# Fitting a nanobody to a winged helix-turn-helix domain

The surface this nanobody covers belongs to a winged helix-turn-helix domain-containing protein from Francisella. It joins a helix bearing both charged and hydrophobic side chains to a strand whose backbone is open to hydrogen bonding.

Target sequence: MNDHKVILDNQEIHLSKKEISILSYLVRHSGKLVMQNAILHEVWGDCYGDEVQYLRVYIGQLRKKFSACKKQPLIVTENAIGHRFIPAD

Starting nanobody: QVQLVESGGGLVQAGGSLRLSCAASGFTDLILGEYWYRQAPGKEREWVAAINVILGRTRYADSVKGRFTISRDNAKNTVYLQMNSLKPEDTAVYYCNVELLLSNLRPENYWGQGTQVTVSA

Residues are numbered sequentially along each chain, not by an antibody scheme. At the start, the binder's CDR1 and CDR2 loops meet the target helix around Ile20, while CDR3 reaches the target strand around Ile7. All structures and outcomes here are model predictions, untested by experiment.

Each trial edits the binder and is compared with the reference, the best design up to that point.

## The helix and the strand edge

Trial 1 combines Leu55→Glu, Asn104→Gly and Pro107→Ile. Leu55 touches target Lys17, Ser21 and Val43, Asn104 hydrogen-bonds to the target backbone at Ile7 and Asp9, and Pro107 rests on target Val27. What do these edits do to binding?

Result: They improve predicted binding, and this design becomes the reference. Glu55 forms a salt bridge with target Lys18 and a hydrogen bond to Ser21, Gly104 keeps the backbone bond to Ile7, and Ile107 covers target Ser24 as well as Val27. Charge pairing and broader packing may both contribute.

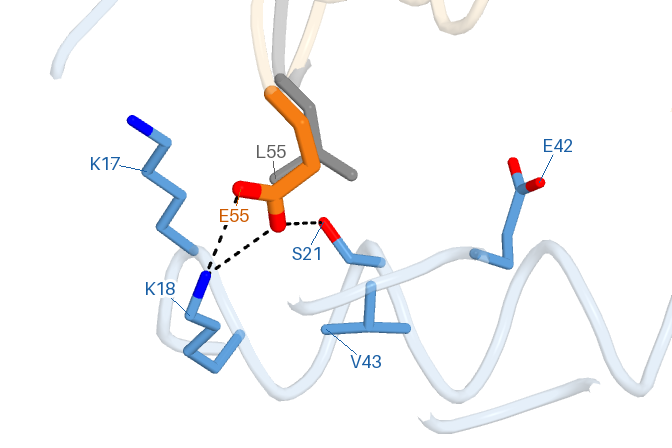
Leu55→Glu near target Lys17, Lys18 and Ser21, with the old side chain gray, the new one orange and target residues blue. These views use one predicted model apiece and draw its polar contacts as dashes; the text follows the consensus of the predictions, so the two can differ.

Trial 2 makes Gly104→Phe, where the glycine pairs its backbone with that of target Ile7. Does this hurt or help binding?

Result: It is predicted to hurt, so glycine stays. Phe104 keeps the backbone bond but adds no packing, and binder Arg57 loses its bond to target Val43. The ring seems to bring bulk without finding a partner.

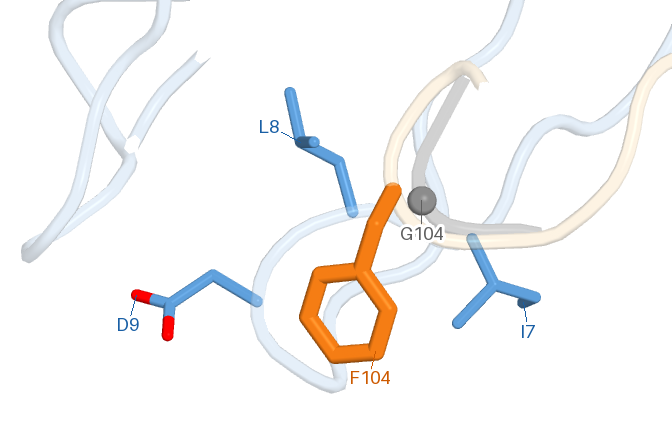
Gly104→Phe beside target Ile7, Leu8 and Asp9.

Trial 3 makes Arg57→Gly. The arginine hydrogen-bonds to the backbone of target Glu42 and Val43. What follows for target engagement?

Result: Probably no change, as modelled, and the reference stands. Gly57 makes no lasting contact, and bonds from binder Asn52 to target Glu42 and binder Ile54 to target Lys17 disappear, while binder Leu105 gains target Pro73. The arginine's bonds appear dispensable.

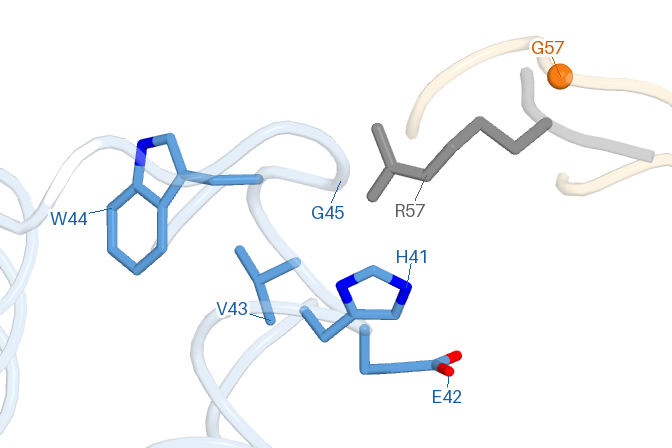
Arg57→Gly beside target Glu42 and Val43.

Trial 4 makes Leu105→Met. The leucine nestles among target Val6, Leu8, Leu23, Phe66 and Phe85. How would you characterise the effect?

Result: Unfavourable, as predicted binding suffers, and leucine stays. Met105 misses Phe66 and binder Asn52 loses its bond to target Glu42, although binder Leu101 gains target Val6. Branched leucine probably fills this hydrophobic pocket better than slender, flexible methionine.

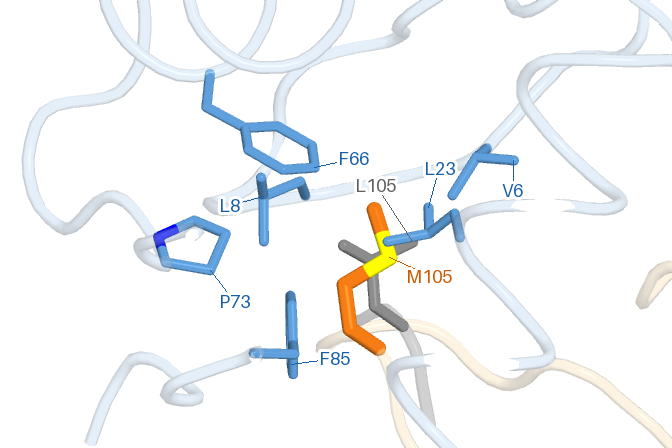
Leu105→Met among target Val6, Leu8, Leu23, Phe66 and Phe85.

## Along the helix face

Trial 5 combines Leu32→Val, Asn52→Tyr and Ser103→Trp. Leu32 lies against target Ser24, Asn52 hydrogen-bonds to target Glu42, and Ser103 grazes target Ile7. Will the target be bound less tightly?

Result: Yes, far less tightly by prediction, and the edits are dropped. Val32 keeps Ser24 and bonds through its backbone to target Arg28, Tyr52 trades Glu42 for packing against Arg28, and Trp103 leans on Ile7. Binder Ile107 loses Ser24. The new contacts may come at the cost of overall fit, but no single edit can be blamed.

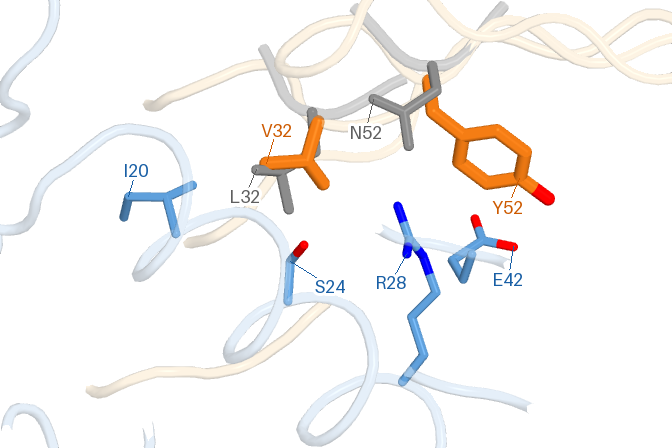
Leu32→Val and Asn52→Tyr near target Ser24, Arg28 and Glu42.

Trial 6 makes Leu32→Asn, replacing the side chain that rests on target Ser24 with a polar one of similar size. Is that harmful or helpful?

Result: Harmful, the prediction suggests, and leucine stays. Asn32 hydrogen-bonds to Ser24, but binder Ile107 loses that residue. Binder Ile54 and Glu55 gain target Ser21 and Val43, respectively. Nonpolar packing around Ser24 may be worth more than a hydrogen bond that competes with water.

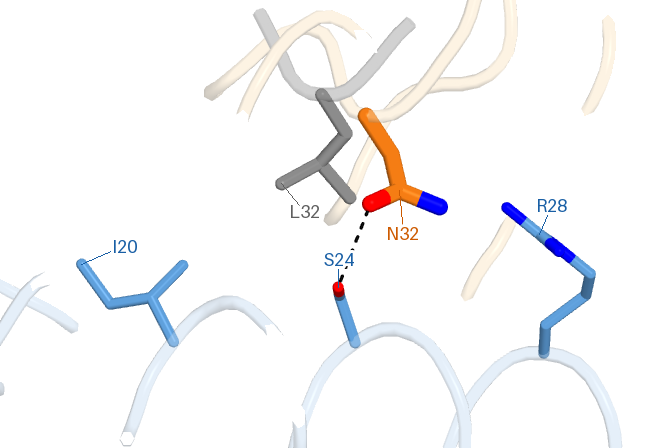
Leu32→Asn near target Ile20, Ser24 and Arg28.

Trial 7 pairs Ile54→Thr with Glu55→Val. Ile54 touches target Lys17 and Ile20, also bonding to Lys17 through its own backbone, while Glu55 engages target Lys18 and Ser21. What happens to binding?

Result: Predicted binding is greatly impaired, and neither edit is kept. Thr54 retains Ile20 and bonds to Ser21 but loses Lys17, while Val55 only skims the surface. Binder Arg57 loses its bond to target Val43. Removing the salt bridge and thinning the neighbouring packing could both matter.

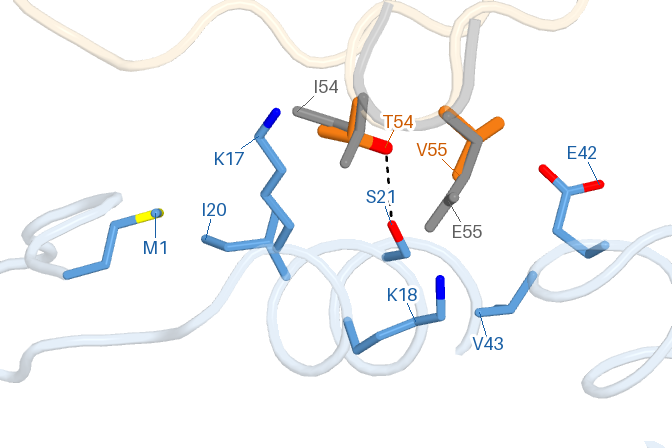
Ile54→Thr and Glu55→Val near target Lys17, Lys18, Ile20 and Ser21.

Trial 8 combines Asn52→Arg, Gly104→Leu and Ile107→Trp. Asn52 bonds to target Glu42, Gly104 pairs with target Ile7, and Ile107 covers target Ser24 and Val27. Does the set hurt or help?

Result: It hurts predicted binding badly and is discarded. The binder cannot be placed reliably, so its contacts offer no explanation. All three side chains grow, which makes crowding plausible.

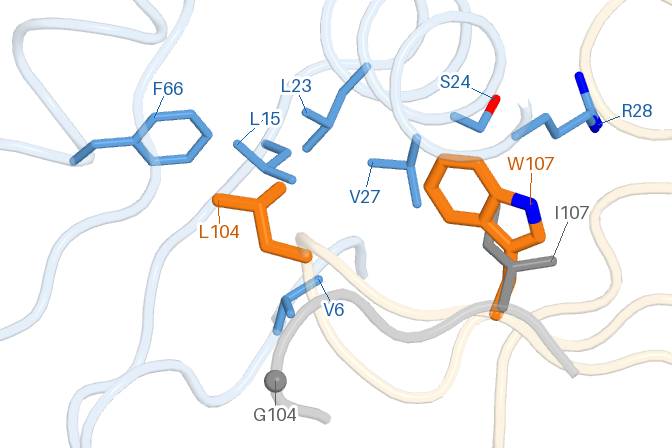
Gly104→Leu and Ile107→Trp, laid onto the reference's pose, near target Val6, Ser24, Val27 and Arg28.

Trial 9 makes Leu32→Phe, putting a ring where leucine meets target Ser24. What do you predict for engagement?

Result: Weaker engagement is expected, and leucine stays. Phe32 touches target Ser24, Tyr25 and Arg28, and binder Tyr35, Ile54 and Glu55 also gain contacts. Yet binder Ile107 loses Ser24, as it does with valine or asparagine at 32. Leucine may be best at sharing this patch with CDR3.

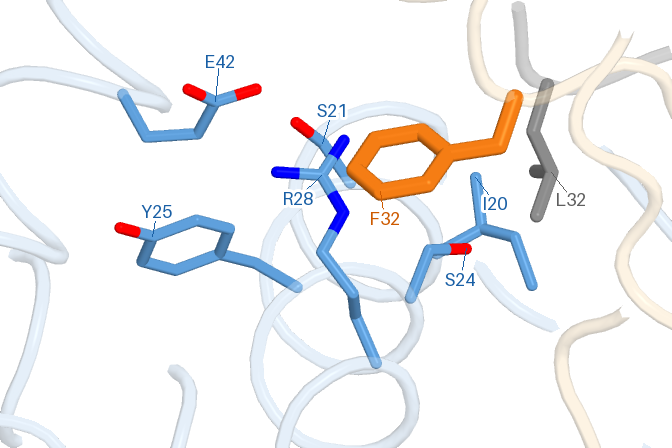
Leu32→Phe near target Ser24, Tyr25 and Arg28.

## The N-terminal segment and the hydrophobic pocket

Trial 10 pairs Leu30→Phe with Ile54→Val. Leu30 touches target His4 and Ile20, and Ile54 touches target Lys17 and Ile20. Is the effect favourable, unfavourable or neutral?

Result: Unfavourable, with poorer computed binding, so the reference stands. Both new residues keep the same partners, leaving the loss unexplained by contacts.

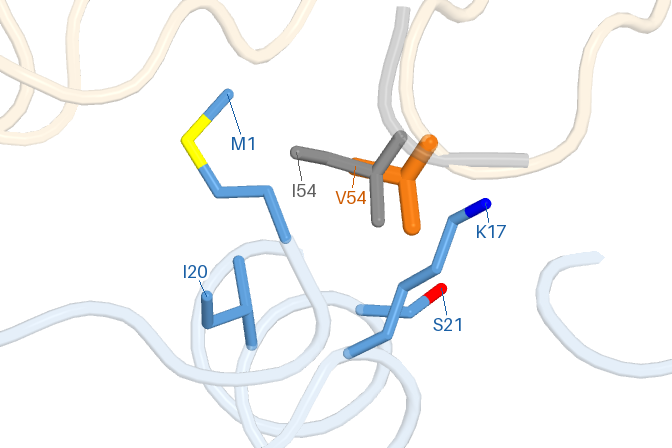
Ile54→Val near target Lys17, Ile20 and Ser21.

Trial 11 makes Gly104→Leu alone, at the backbone pairing with target Ile7. Will the target be held less tightly?

Result: Yes, less tightly in the model, and glycine stays. Leu104 loses the backbone bond and only brushes Ile7, while binder Arg57 loses its bond to target Val43. As with phenylalanine, a large side chain may suit this loop's shape poorly.

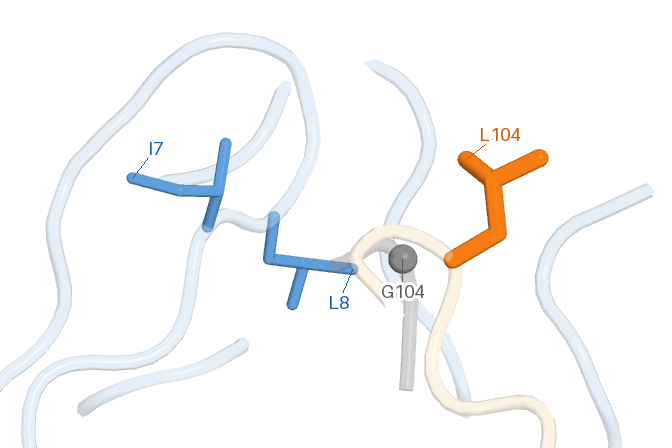
Gly104→Leu beside target Ile7 and Leu8.

Trial 12 combines Leu30→Val, Arg57→Lys and Leu105→Ala. Leu30 meets target His4 and Ile20, Arg57 bonds to target Glu42 and Val43, and Leu105 fills the hydrophobic pocket. Is this harmful or helpful?

Result: Very harmful to predicted binding, and nothing is kept. No dependable bound arrangement emerges. Alanine would leave the pocket largely empty, a likely cause that this trial does not isolate.

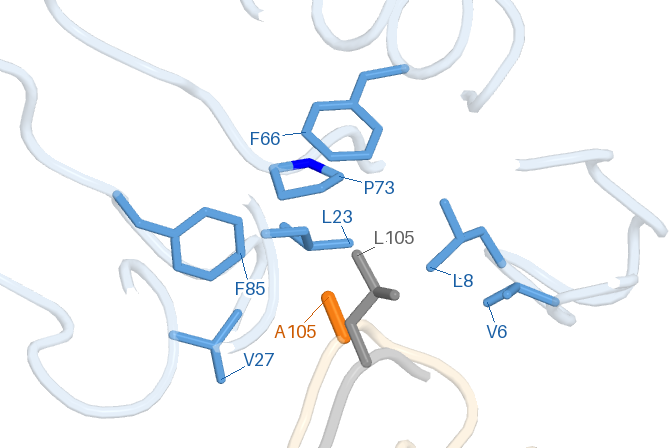
Leu105→Ala among target Val6, Leu8, Leu23, Phe66 and Phe85.

Trial 13 combines Ile54→Glu, Ser103→Tyr and Leu105→Phe. Ile54 lies against target Lys17 and Ile20, Ser103 lightly touches target Ile7, and Leu105 occupies the pocket. How does binding respond?

Result: Modelled binding is severely impaired, and the edits are dropped. The binder's placement is too uncertain to read contacts. A charge beside Ile20 or an oversized ring in the pocket could be responsible.

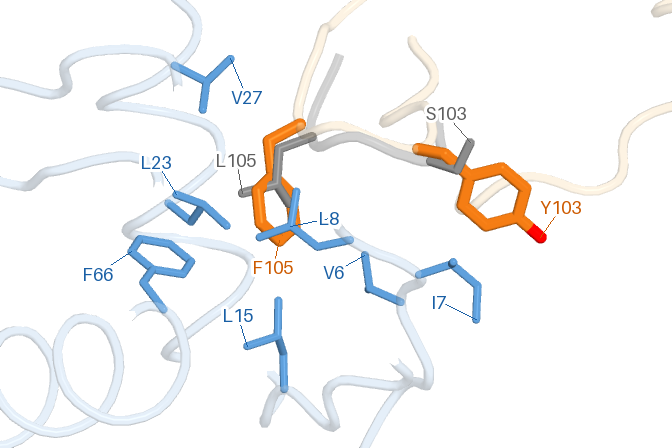
Leu105→Phe and Ser103→Tyr near target Val6, Ile7, Leu8, Leu23 and Phe66.

Trial 14 makes Leu30→Ile, moving the branch point of the side chain that touches target His4 and Ile20. Does this hurt or help?

Result: It helps predicted binding, and this design becomes the reference. Ile30 keeps the same partners, while binder Leu101 gains target Val6 and binder Ser103 hydrogen-bonds to the backbone of target Ile7. The altered shape may let CDR3 settle closer against the strand.

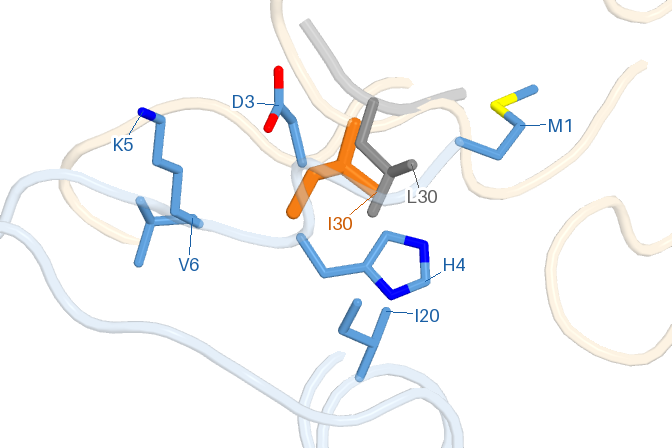
Leu30→Ile near target His4, Lys5, Val6 and Ile20.

Trial 15 combines Ile30→Leu, Leu100→Ala and Ser103→Pro. Ile30 touches target His4 and Ile20, Leu100 has no stable target partner, and Ser103 touches and bonds to target Ile7. What is the consequence for engagement?

Result: Probably weaker engagement, as computed, so the reference stands. Leu30 keeps only Ile20, Ala100 stays clear of the target, and Pro103 touches Ile7 without bonding. Undoing the previous edit and losing serine's hydrogen bond, which proline cannot donate, may both contribute.

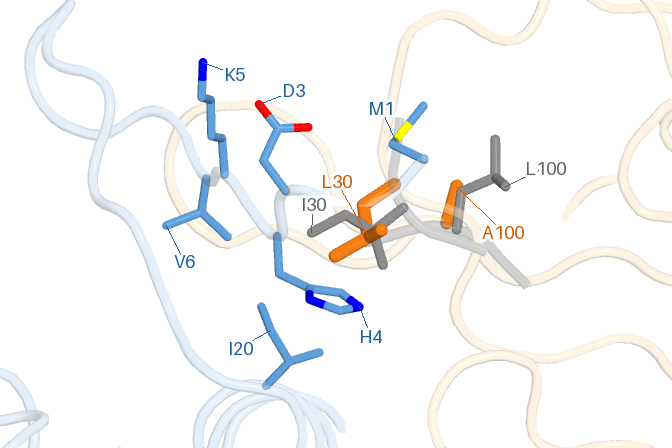
Ile30→Leu and Leu100→Ala, with target His4, Val6 and Ile20.

## The rim and the helix contacts

Trial 16 combines Gly33→Asn, Gly104→Thr and Glu108→Arg. Gly104 pairs with target Ile7, while the other two have no lasting target contact. How would you describe the effect?

Result: Neutral, with predicted binding about the same, and the edits are not adopted. Asn33 grazes target Arg28, while Thr104 and Arg108 hold no contact. Binder Leu101 and Ser103 let go of the strand. The contacts do not explain why these losses cost so little.

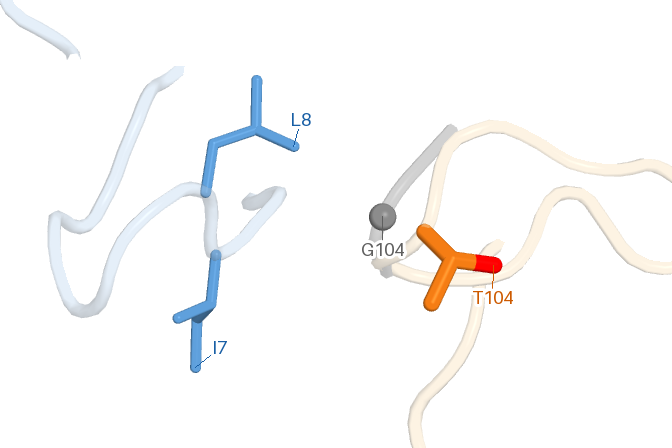
Gly104→Thr beside target Ile7 and Leu8.

Trial 17 pairs Arg57→Gly with Glu108→Arg. Arg57 bonds to the backbone of target Glu42 and Val43, and Glu108 has no regular target partner. Will the target be bound less tightly?

Result: No, more tightly by prediction, and this design becomes the reference. Neither new residue holds a target contact, but the backbone of binder Ile31 gains a hydrogen bond to target Asn2. Loop flexibility or redistributed charge may help. Each edit also appears in a neutral trial, so neither earns the credit alone.

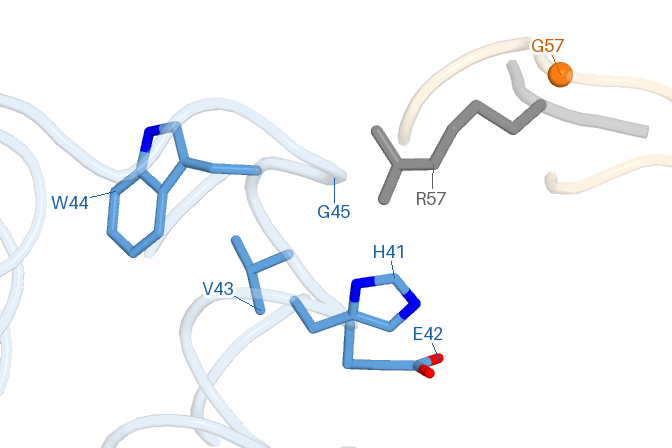
Arg57→Gly near target His41, Glu42 and Val43.

Trial 18 pairs Ile54→Met with Ile107→Phe. Ile54 rests on target Lys17 and Ile20, and Ile107 on target Ser24, Val27 and Arg28. Is the pair harmful or helpful?

Result: Strongly harmful, the prediction suggests, and neither edit is kept. The model gives no trustworthy placement to inspect. Compact isoleucines may fit the helix where longer or wider side chains cannot.

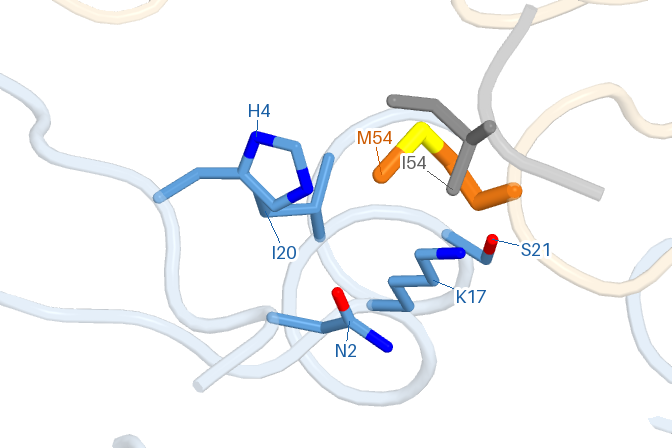
Ile54→Met near target Lys17, Ile20 and Ser21.

## The whole interface

The best design comes from trial 17 and is predicted to bind far better than the start. It carries Leu30→Ile, Leu55→Glu, Arg57→Gly, Asn104→Gly, Pro107→Ile and Glu108→Arg.

Final nanobody: QVQLVESGGGLVQAGGSLRLSCAASGFTDIILGEYWYRQAPGKEREWVAAINVIEGGTRYADSVKGRFTISRDNAKNTVYLQMNSLKPEDTAVYYCNVELLLSGLRIRNYWGQGTQVTVSA

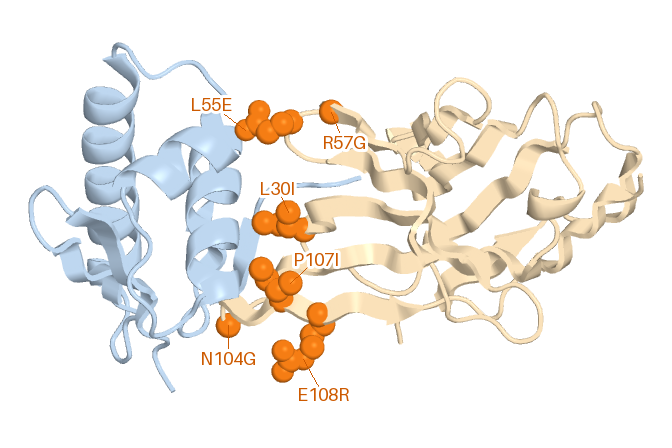
The final complex, with the target pale blue, the binder pale orange and side chains that differ from the start as orange spheres.

The predictions favour medium-sized, branched hydrophobic side chains at the heart of this interface. Binder Leu105 fills the pocket lined by target Val6, Leu8, Leu23, Phe66, Pro73 and Phe85. Binder Ile30 and Ile54 share target Ile20, while binder Leu32 and Ile107 share target Ser24.

Polar contacts surround that packing. The favoured design pairs binder Glu55 with target Lys18 and Ser21, and binder Glu99, which is never edited, with target Arg28. Small residues, Ser103 and Gly104, hydrogen-bond to the target backbone at Ile7. Binder Gly57 and Arg108 are favoured together, although neither holds a contact.

The predictions argue against bulky side chains at binder position 104, against replacing leucine at 32 or 105, and, less certainly because those edits come in groups, against changing Ile54, Glu55 or Ile107. They favour a close fit of modest side chains over aromatic rings, even where a ring touches more of the target.